Side-chain changes in an antibody Fv directed at a YdhG-like protein

The site on this bacterial YdhG-like domain-containing protein mixes acidic, aromatic and aliphatic helix residues with loops that offer small side chains and backbone groups. A binder must cover the nonpolar parts while compensating polar groups for the water it displaces. All structures and binding effects described here come from computation, not experiment.

Target sequence: MQTIEDYIYGFEGDQQEVLLYFHDVLTSFPAVTPKIRYKIPFYYQNTWVCYLNPVKPDKIAICFLRGYEMSNEQGLLESKGRKQVLSAEFASVDEIPKKLMNEIINEALFLDETVPYKPKRNNEY

Starting Fv: VH: QVQLVESGGGVVKPGGSLRVSCVVSGFTRSFPRMHWVRQAPGKGLEWVSSILRFPDITNYAESVKGRFTISRDNAKNSLYLQMNSLRAEDTAVYYCARYYTGSTNPQALGPWGQGTLVTVSS VL: QAVVTQPPSVSGAPGQRVIISCTGSGSNFGAKIDVHWYQQLPGTAPKLLIYGNNKRPSGVPDRFSGSKSGTSASLAITGLQAEDEADYYCQSADFNGNLVFGGGTKLTVL

Predicted complex (target, then binder):
């Protein structure tokens, strides 16, 4: 995958449409920069905020790298056993609760803008 | 190569309505975020509205909010601007423009159409 | 709302360097929000000249350059030529992603 466009148009049907939806919403924020990392779309502002990941057989997840620092008051985000990442997954654009997802995306961007990220250092076990 | 052609401009009285259209051709593999930008005679550029691929995601300049509606028909590769309650200050050349796909930042515009003139006069 | 300001006009002789400034409000013209530039020849549609503060689309000569620092951006044109006589617009976005154009600068080539 060389570009975000190549990645997204490598999908068909509803998965492609969900990828296009989130890509369009995220890049509507002028400070957000998309980049392919680990062969999937990542979105950067001051740090890496979120990424889009396919979920078998037919869904796309939006995954928030600092998910545990977010309120999750909408109840849409799940850990799926991960320690920092929370995500929501959708099989179609019609399934996306667009107002609530916009609130979640705005919270993630505000967190990135206002609260410095301090990862635990692995070399201090 | 992407080409944009506007049509539907004309003369209309204040309080009237008009719909302008833009036909887009030459899409290959792009994210078709689209914009309307207007230019009053002898004046500068003013952004009017934008629409993402998904027609329920729209933005409007404050000066047109509640009066103008942007829409698209993806099957016809067409972009529309329905203009209601028209005022003299809405007189302008109306351009359609696509976001510039050579950038990771979709806030730049290109290519542009050649424009269609809307004249609001009594 | 966001306000983006350009001088109404600038002039220069052939071969000279001219600079067109673009100044915005701090909240809408911050370090993370890019500035783009357009050239509009008389009677024609605008053409993208500079994007992402300082990048040129294919086909734009390198005598056109852009820069941004804080709430200010500049378009520099070196080796001024008669065909550079046009209107020039800078464009940014507000924090909601709504686009904002400067008022435009008419460049006159002597």
């Amino acid at each position: 995958m060389q570009t975000i466009e190549d990645y997204i148009y490598g999908f068909e049907g509803d998965q492609q449409e969900v990828l296009l939806y989130f890509h369009d919403v995220l890049t509507s924020f002028p400070a957000v920069t998309p980049k392919i990392r680990y062969k999937i779309p990542f979105y950067y502002q001051n740090t890496w905020v979120c990424y889009l990941n396919p979920v078998k057989p037919d869904k796309i997840a939006i995954c928030f790298l600092r998910g545990y620092e977010m309120s999750n008051e909408q109840g849409l985000l799940e850990s799926k056993g991960r320690k920092q990442v929370l995500s929501a997954e959708f099989a179609s654009v019609d399934e996306i609760p667009k107002k609530l997802m916009n609130e979640i995306i705005n919270e993630a961007l505000f967190l990135d803008e206002t609260v410095p990220y301090k990862p635990k250092r692995n070399n201090e076990y | 190569q992407v080409q944009l052609v506007e049509s539907g401009g004309g003369v209309v009285k204040p309080g009237g309505s008009l719909r302008v259209s833009c036909v887009v051709s030459g899409f290959t593999r792009s994210f078709p975020r689209m914009h309307w930008v207007r230019q009053a005679p002898g004046k500068g550029l003013e952004w009017v509205s934008s629409i993402l691929r998904f027609p329920d995601i729209t933005n409007y300049a404050e000066s047109v909010k509640g009066r103008f509606t942007i829409s698209r028909d993806n099957a016809k590769n067409s972009l529309y601007l329905q203009m209601n309650s028209l005022r003299a200050e809405d007189t302008a050349v109306y351009y359609c423009a696509r976001y510039y796909t050579g950038s990771t930042n979709p806030q730049a515009l290109g290519p542009w159409g050649q424009g269609t003139l809307v004249t609001v006069s009594s | 709302q966001a306000v983006v300001t350009q001088p109404p006009s600038v002039s220069g002789a052939p071969g000279q360097r001219v600079i067109i400034s673009c100044t915005g409000s701090g909240s809408n013209f911050g370090a993370k929000i890019d500035v783009h530039w357009y050239q509009q020849l008389p009677g024609t549609a605008p053409k993208l000249l500079i994007y992402g503060n300082n990048k040129r689309p294919s086909g734009v000569p390198d005598r056109f350059s852009g820069s941004k620092s804080g709430t200010s951006a500049s378009l520099a044109i070196t080796g001024l030529q008669a065909e550079d006589e046009a209107d020039y617009y800078c464009q940014s976005a507000d924090f909601n992603g709504n686009l904002v154009f400067g008022g435009g600068t008419k460049l006159t080539v002597l």

Binder residues carry H: or L: for the heavy or light chain and are numbered sequentially along each; target residues have no prefix. Each candidate is compared with the parent, the best design so far.

The first candidate is H:F31I + H:Q107H + L:I33V. H:F31 lies against E5, I8, Y9, L20 and H23, H:Q107 touches P30, and L:I33 has no stable contact. Predicted affinity is essentially unchanged, so the parent stays. H:I31 gives up the ring's contacts, while H:H107 hydrogen-bonds to the T27 and S28 backbone and L:V33 reaches P30. These effects may cancel.

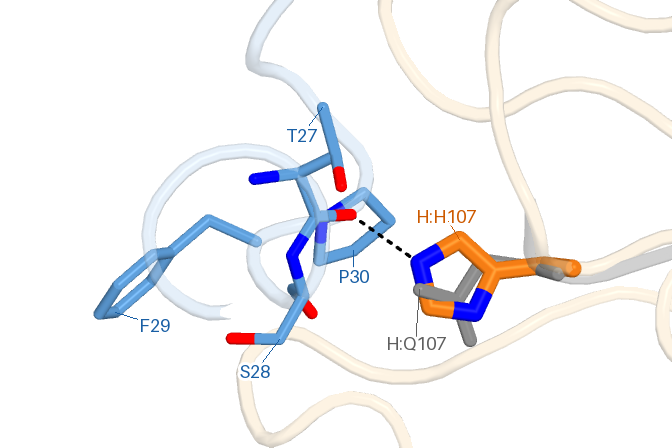
H:Q107H beside target T27, S28 and P30, with the old side chain gray, the new one orange and the target blue. Dashes in these pictures mark polar contacts in a single prediction; a bond that most other predictions lack is treated as absent in the text.

H:R29F + H:P106G + H:Q107H replaces residues resting on Y9, T27 and P30, respectively. Computed binding goes down. The complex cannot be modelled reliably, so contacts offer no explanation.

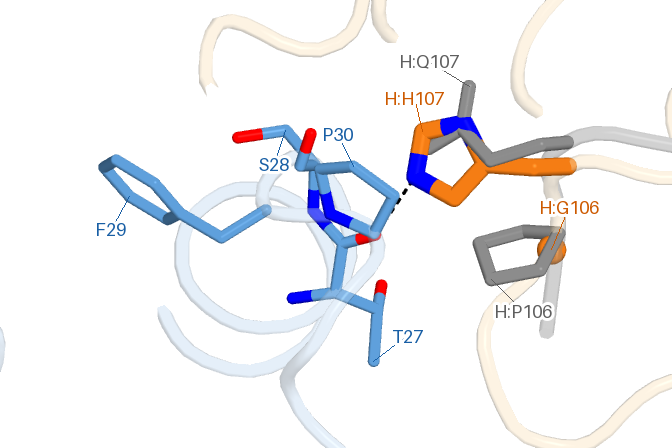
H:Q107H and H:P106G with target residues T27 to P30.

In H:F31S + H:R33T + H:F54K, the H:F31 ring goes, along with H:R33's hydrogen bonds to D24 and T27 and H:F54's contact with L20, Y21 and V93. The predicted loss is large, and no dependable structure emerges. Lysine on a hydrophobic patch is one plausible cause.

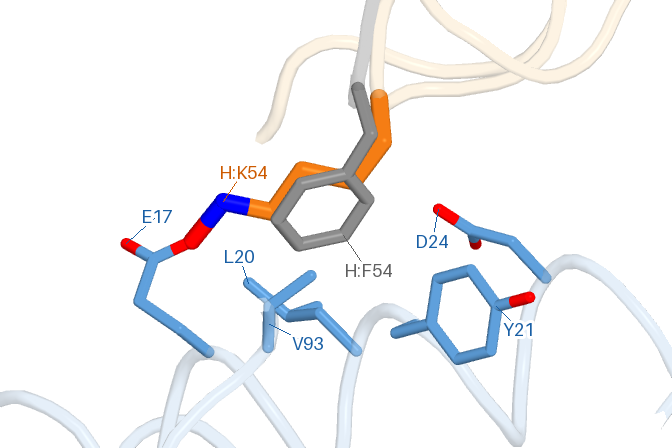
H:F54K near target L20, Y21 and V93.

H:I57N + H:P106G + H:G110D alters an isoleucine on Y21, a proline on T27 and a glycine without lasting contact. Predicted affinity rises, and this becomes the parent. H:N57 only grazes Y21, V25 and N102, and the other new residues make no firm contact. Elsewhere, H:L52 gains V25 and S28, H:S30 adds a hydrogen bond to Y9, and H:F31 disengages. The benefit may come indirectly, from the loops settling differently.

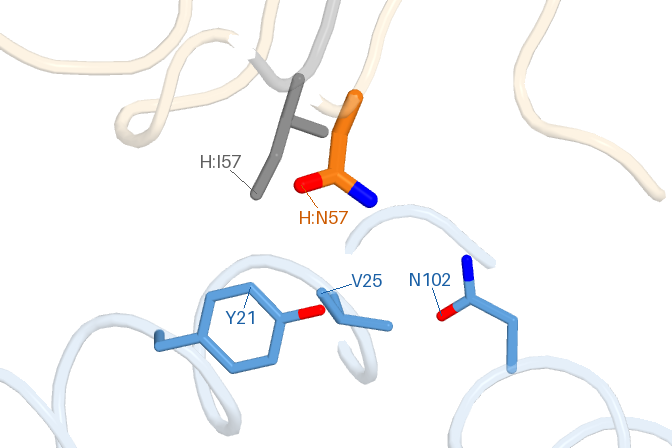
H:I57N near target Y21, V25 and N102.

L:K32Y + L:N96S removes a lysine that touches A31 and hydrogen-bonds to the Q45 backbone, plus an asparagine brushing S28. The pair is computed to be unfavorable. L:Y32 lies against A31 and N46 without that bond, which may explain the loss, and L:S96 has no regular partner.

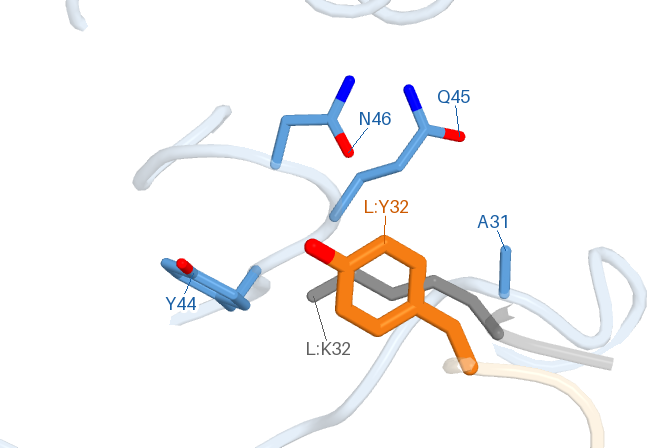
L:K32Y beside target A31, Q45 and N46.

Next comes H:R29H + H:F54L. In the parent, H:R29 rests on Y9 and forms a salt bridge with D6, while H:F54 covers E17, L20, Y21 and V93. Predicted affinity falls sharply. Histidine keeps only Y9, leucine trades E17 and L20 for K98, and H:D56 loses its salt bridge to K98. Both the lost charge pairing and the smaller hydrophobic cover could contribute.

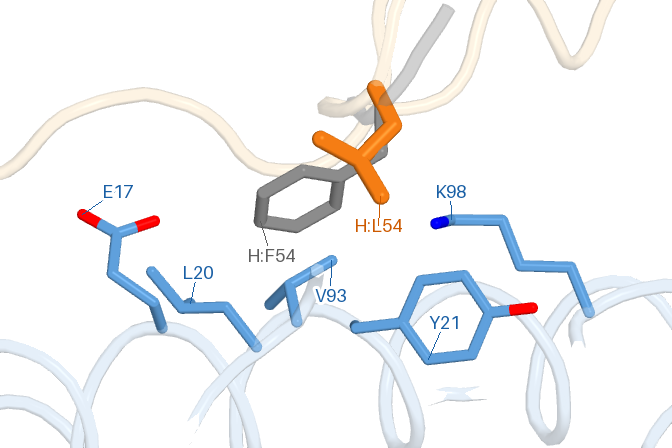
H:F54L among target L20, Y21, V93 and K98.

H:R29Y + H:T104F + L:D94F puts aromatic rings in place of the same arginine, a threonine skimming T27 and P34, and an aspartate skimming P30. The set is predicted to be harmful. H:Y29 retains Y9, H:F104 meets P34 and L:F94 remains marginal. Salt bridges to D6 and K98 disappear, perhaps outweighing a new one between H:R53 and E17.

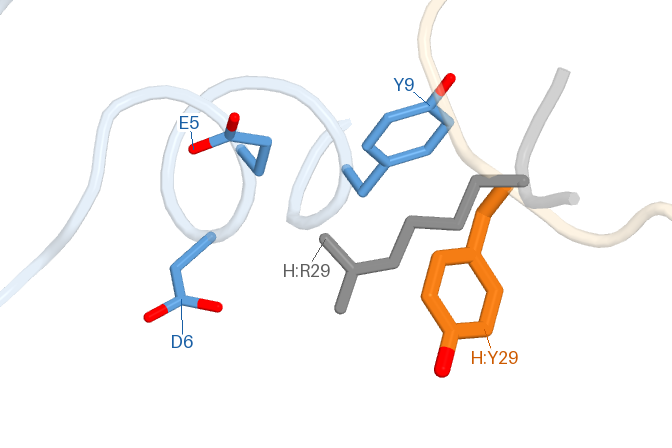
H:R29Y beside target E5, D6 and Y9.

With H:S30F + H:R33S + L:A93V, the changes fall on a serine hydrogen-bonded to Y9, an arginine bonded to D24 and T27, and an alanine against P30. Computed binding goes down steeply, leaving the binder's placement uncertain. The larger residues may crowd closely fitted positions.

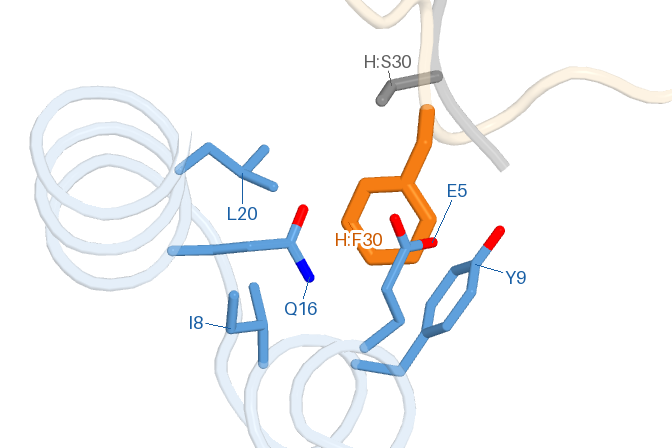
H:S30F near target I8, Y9 and L20.

H:F31I + H:Q107H + L:K32R changes the now disengaged phenylalanine, a glutamine now bonded to the T27 and S28 backbone, and the lysine at A31 and Q45. The result is a predicted gain, and all three are carried forward. H:I31 stays free, and H:H107 keeps the T27 bond. L:R32 preserves the lysine's contacts and adds a hydrogen bond to N46 and a salt bridge with E113. Its long, broad guanidinium-tipped side chain is the likeliest contributor, since the same heavy-chain changes appeared in a neutral candidate, though on another parent.

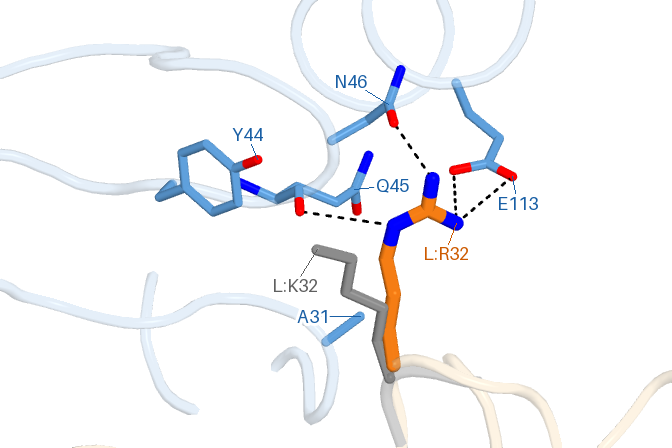
L:K32R with target A31, Q45, N46 and E113.

H:N57I + L:R32K restores two starting residues, replacing the asparagine loosely near Y21 and the arginine spanning A31, Q45, N46 and E113. Predicted affinity falls. H:I57 regains Y21, but L:K32 holds only its N46 hydrogen bond, suggesting that positive charge alone does not substitute for arginine's reach and shape.

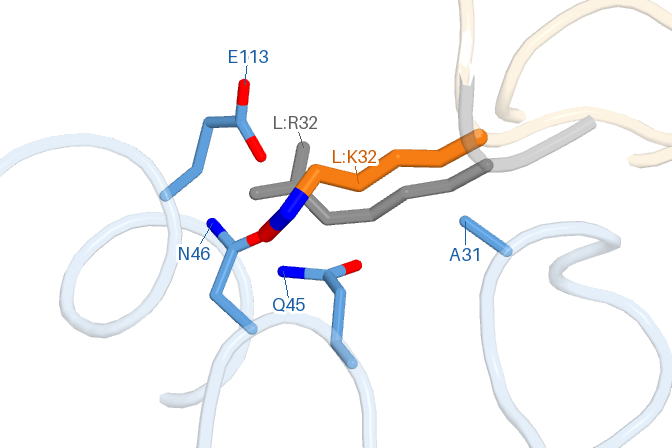
L:R32K with target Q45, N46 and E113.

H:R29I + H:L52V + L:R32F exchanges the arginine paired with E5 and D6, the leucine on D24, V25 and S28, and the arginine paired with E113. It is computed to be strongly unfavorable. No trustworthy structure results, but nonpolar replacements presumably leave those carboxylates without partners.

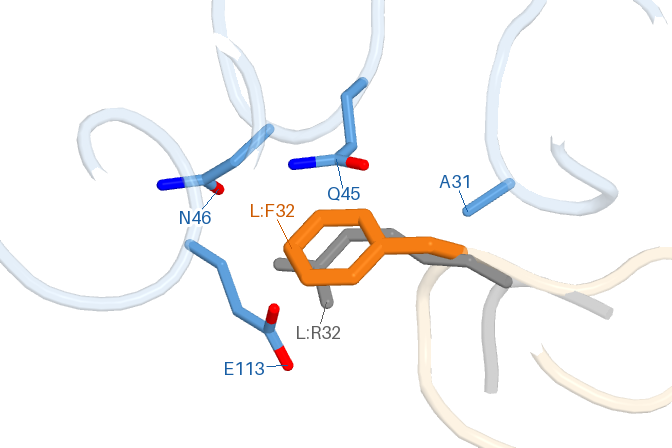
L:R32F near target A31, Q45, N46 and E113.

In H:R53V + H:T104Y, the outgoing arginine lies on L20 and forms a salt bridge with D24, while the threonine just reaches P34. A large predicted loss follows, with no well-defined complex. Valine cannot pair with D24, although the tyrosine's bulk may also matter.

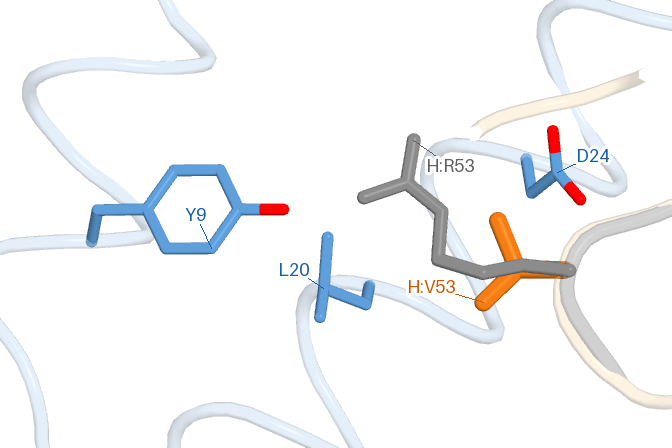
H:R53V near target Y9, L20 and D24.

H:R33Q + L:G30F replaces an arginine that hydrogen-bonds to D24 and T27 and touches S28, and a glycine lacking regular contact. Computed binding goes up, making this the parent. H:Q33 merely brushes S28, and L:F30 finds no lasting partner. However, H:G106 gains a backbone-to-backbone hydrogen bond with P30, and H:N105 and L:I33 meet A31, while L:R32 loses its packing against A31 and Q45. The new side chains' contacts do not explain the gain; a better fit of neighboring loops might.

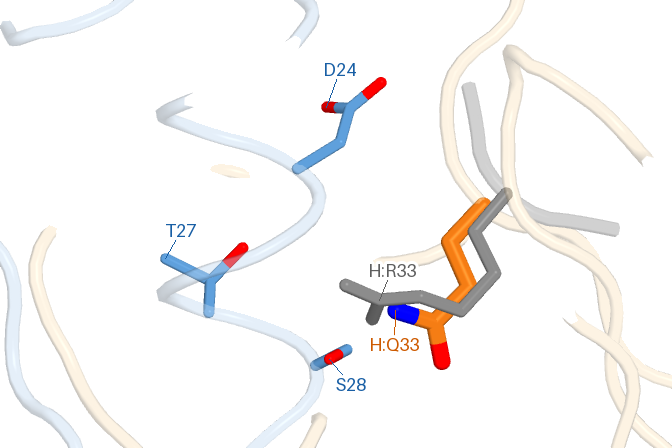
H:R33Q beside target D24, T27 and S28.

H:R53K + H:N105Y + H:G106E alters the arginine on L20 and D24, an asparagine touching A31 and bonded to T33, and the glycine bonded to P30. Predicted affinity falls a long way. The binder shifts, H:K53 pairs with E17 instead of D24, and neither H:Y105 nor H:E106 holds the target. Larger residues may prevent CDR-H3 from approaching so closely.

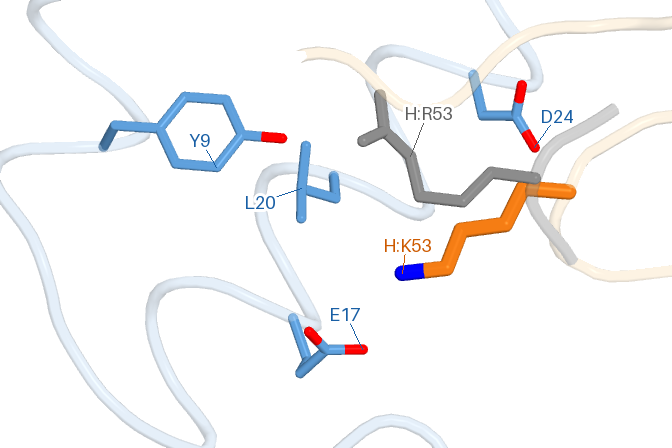
H:R53K among target E17, L20 and D24.

H:T104H + L:R32E + L:G97W reverses the charge facing E113 and enlarges two fringe residues, the threonine near V32 to P34 and the glycine near P30. The combination is predicted to be harmful. H:H104 gains T33 and L:W97 gains S28, but L:E32 only grazes N46. Losing the salt bridge, with possible repulsion from E113, probably outweighs the added contact.

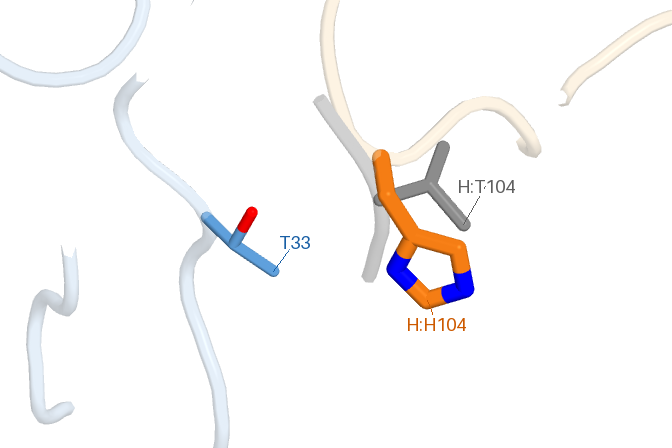
H:T104H beside target T33.

H:R29Y + H:T101R + H:S103Q changes the arginine at E5, D6 and Y9, a threonine hydrogen-bonded to E5, and a serine skimming T33 and P34. Computed binding holds about level, and the parent is retained. H:Y29 lies on E5 and Y9 and hydrogen-bonds to D6, H:R101 forms a salt bridge with E5, and H:Q103 makes only glancing contacts. The new arginine may compensate for the old one.

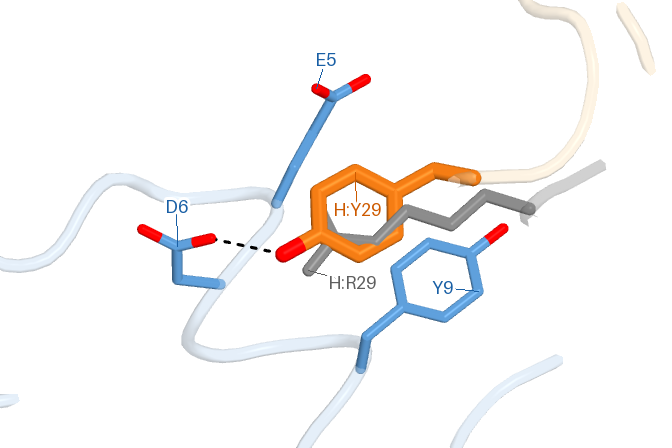
H:R29Y with target E5, D6 and Y9.

H:R29I + H:L52S + H:H107W replaces that same H:R29, the leucine on S28, and the histidine engaging T27, S28 and P30. The outcome is a predicted loss. Tryptophan reproduces the histidine's contacts, but H:I29 keeps only Y9 and H:S52 scarcely reaches D24. H:S30 also loses its bonds to Y9, and H:R53 its salt bridge to D24, so the cost probably lies in CDR-H1 and CDR-H2.

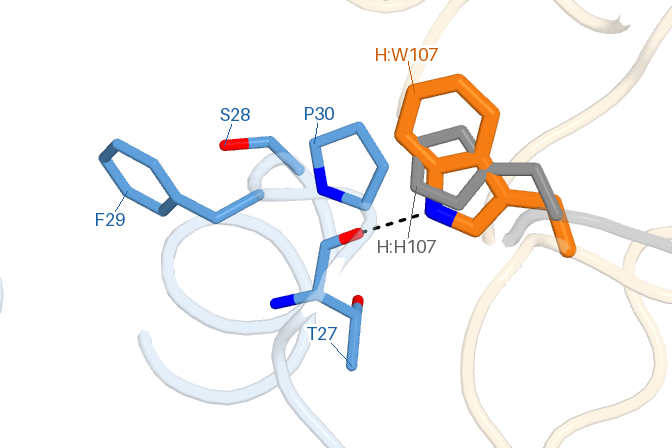
H:H107W beside target T27, S28 and P30.

The best design is therefore the parent established by H:R33Q + L:G30F. Relative to the start it carries H:F31I + H:R33Q + H:I57N + H:P106G + H:Q107H + H:G110D + L:G30F + L:K32R. Its predicted binding is far better, and its interface is modelled with confidence.

Final Fv: VH: QVQLVESGGGVVKPGGSLRVSCVVSGFTRSIPQMHWVRQAPGKGLEWVSSILRFPDNTNYAESVKGRFTISRDNAKNSLYLQMNSLRAEDTAVYYCARYYTGSTNGHALDPWGQGTLVTVSS VL: QAVVTQPPSVSGAPGQRVIISCTGSGSNFFARIDVHWYQQLPGTAPKLLIYGNNKRPSGVPDRFSGSKSGTSASLAITGLQAEDEADYYCQSADFNGNLVFGGGTKLTVL

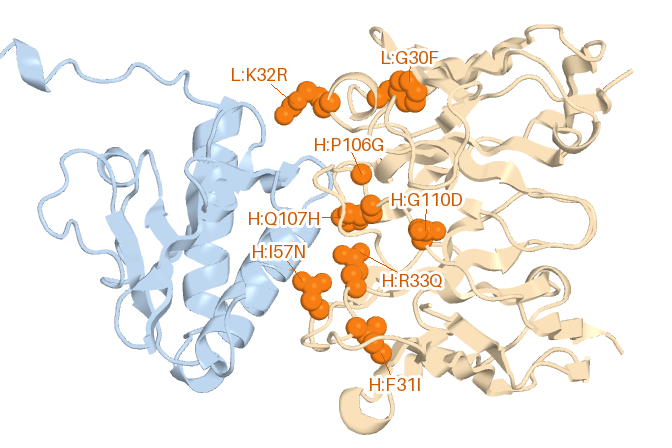
The final complex, with the target pale blue, the binder pale orange and side chains that differ from the start as orange spheres.

For this target, the predictions favor arginines facing its separate acidic patches: H:R29 at E5 and D6, H:R53 at D24, and L:R32 at E113. They also favor an aromatic H:F54 over L20, Y21 and V93, an aliphatic H:L52 on S28, and a small, polar H:S30 at Y9. The stretch from T27 to T33 appears to suit a close hydrogen-bonding fit by H:N105, H:G106 and H:H107, with nonpolar L:I33, L:A93 and L:F95 around P30 and A31. Because changes always come in groups, each preference remains an inference. The predictions argue against removing those three arginines without a compensating charge, shrinking or charging H:F54, and adding bulk at H:S30, H:N105 or H:G106.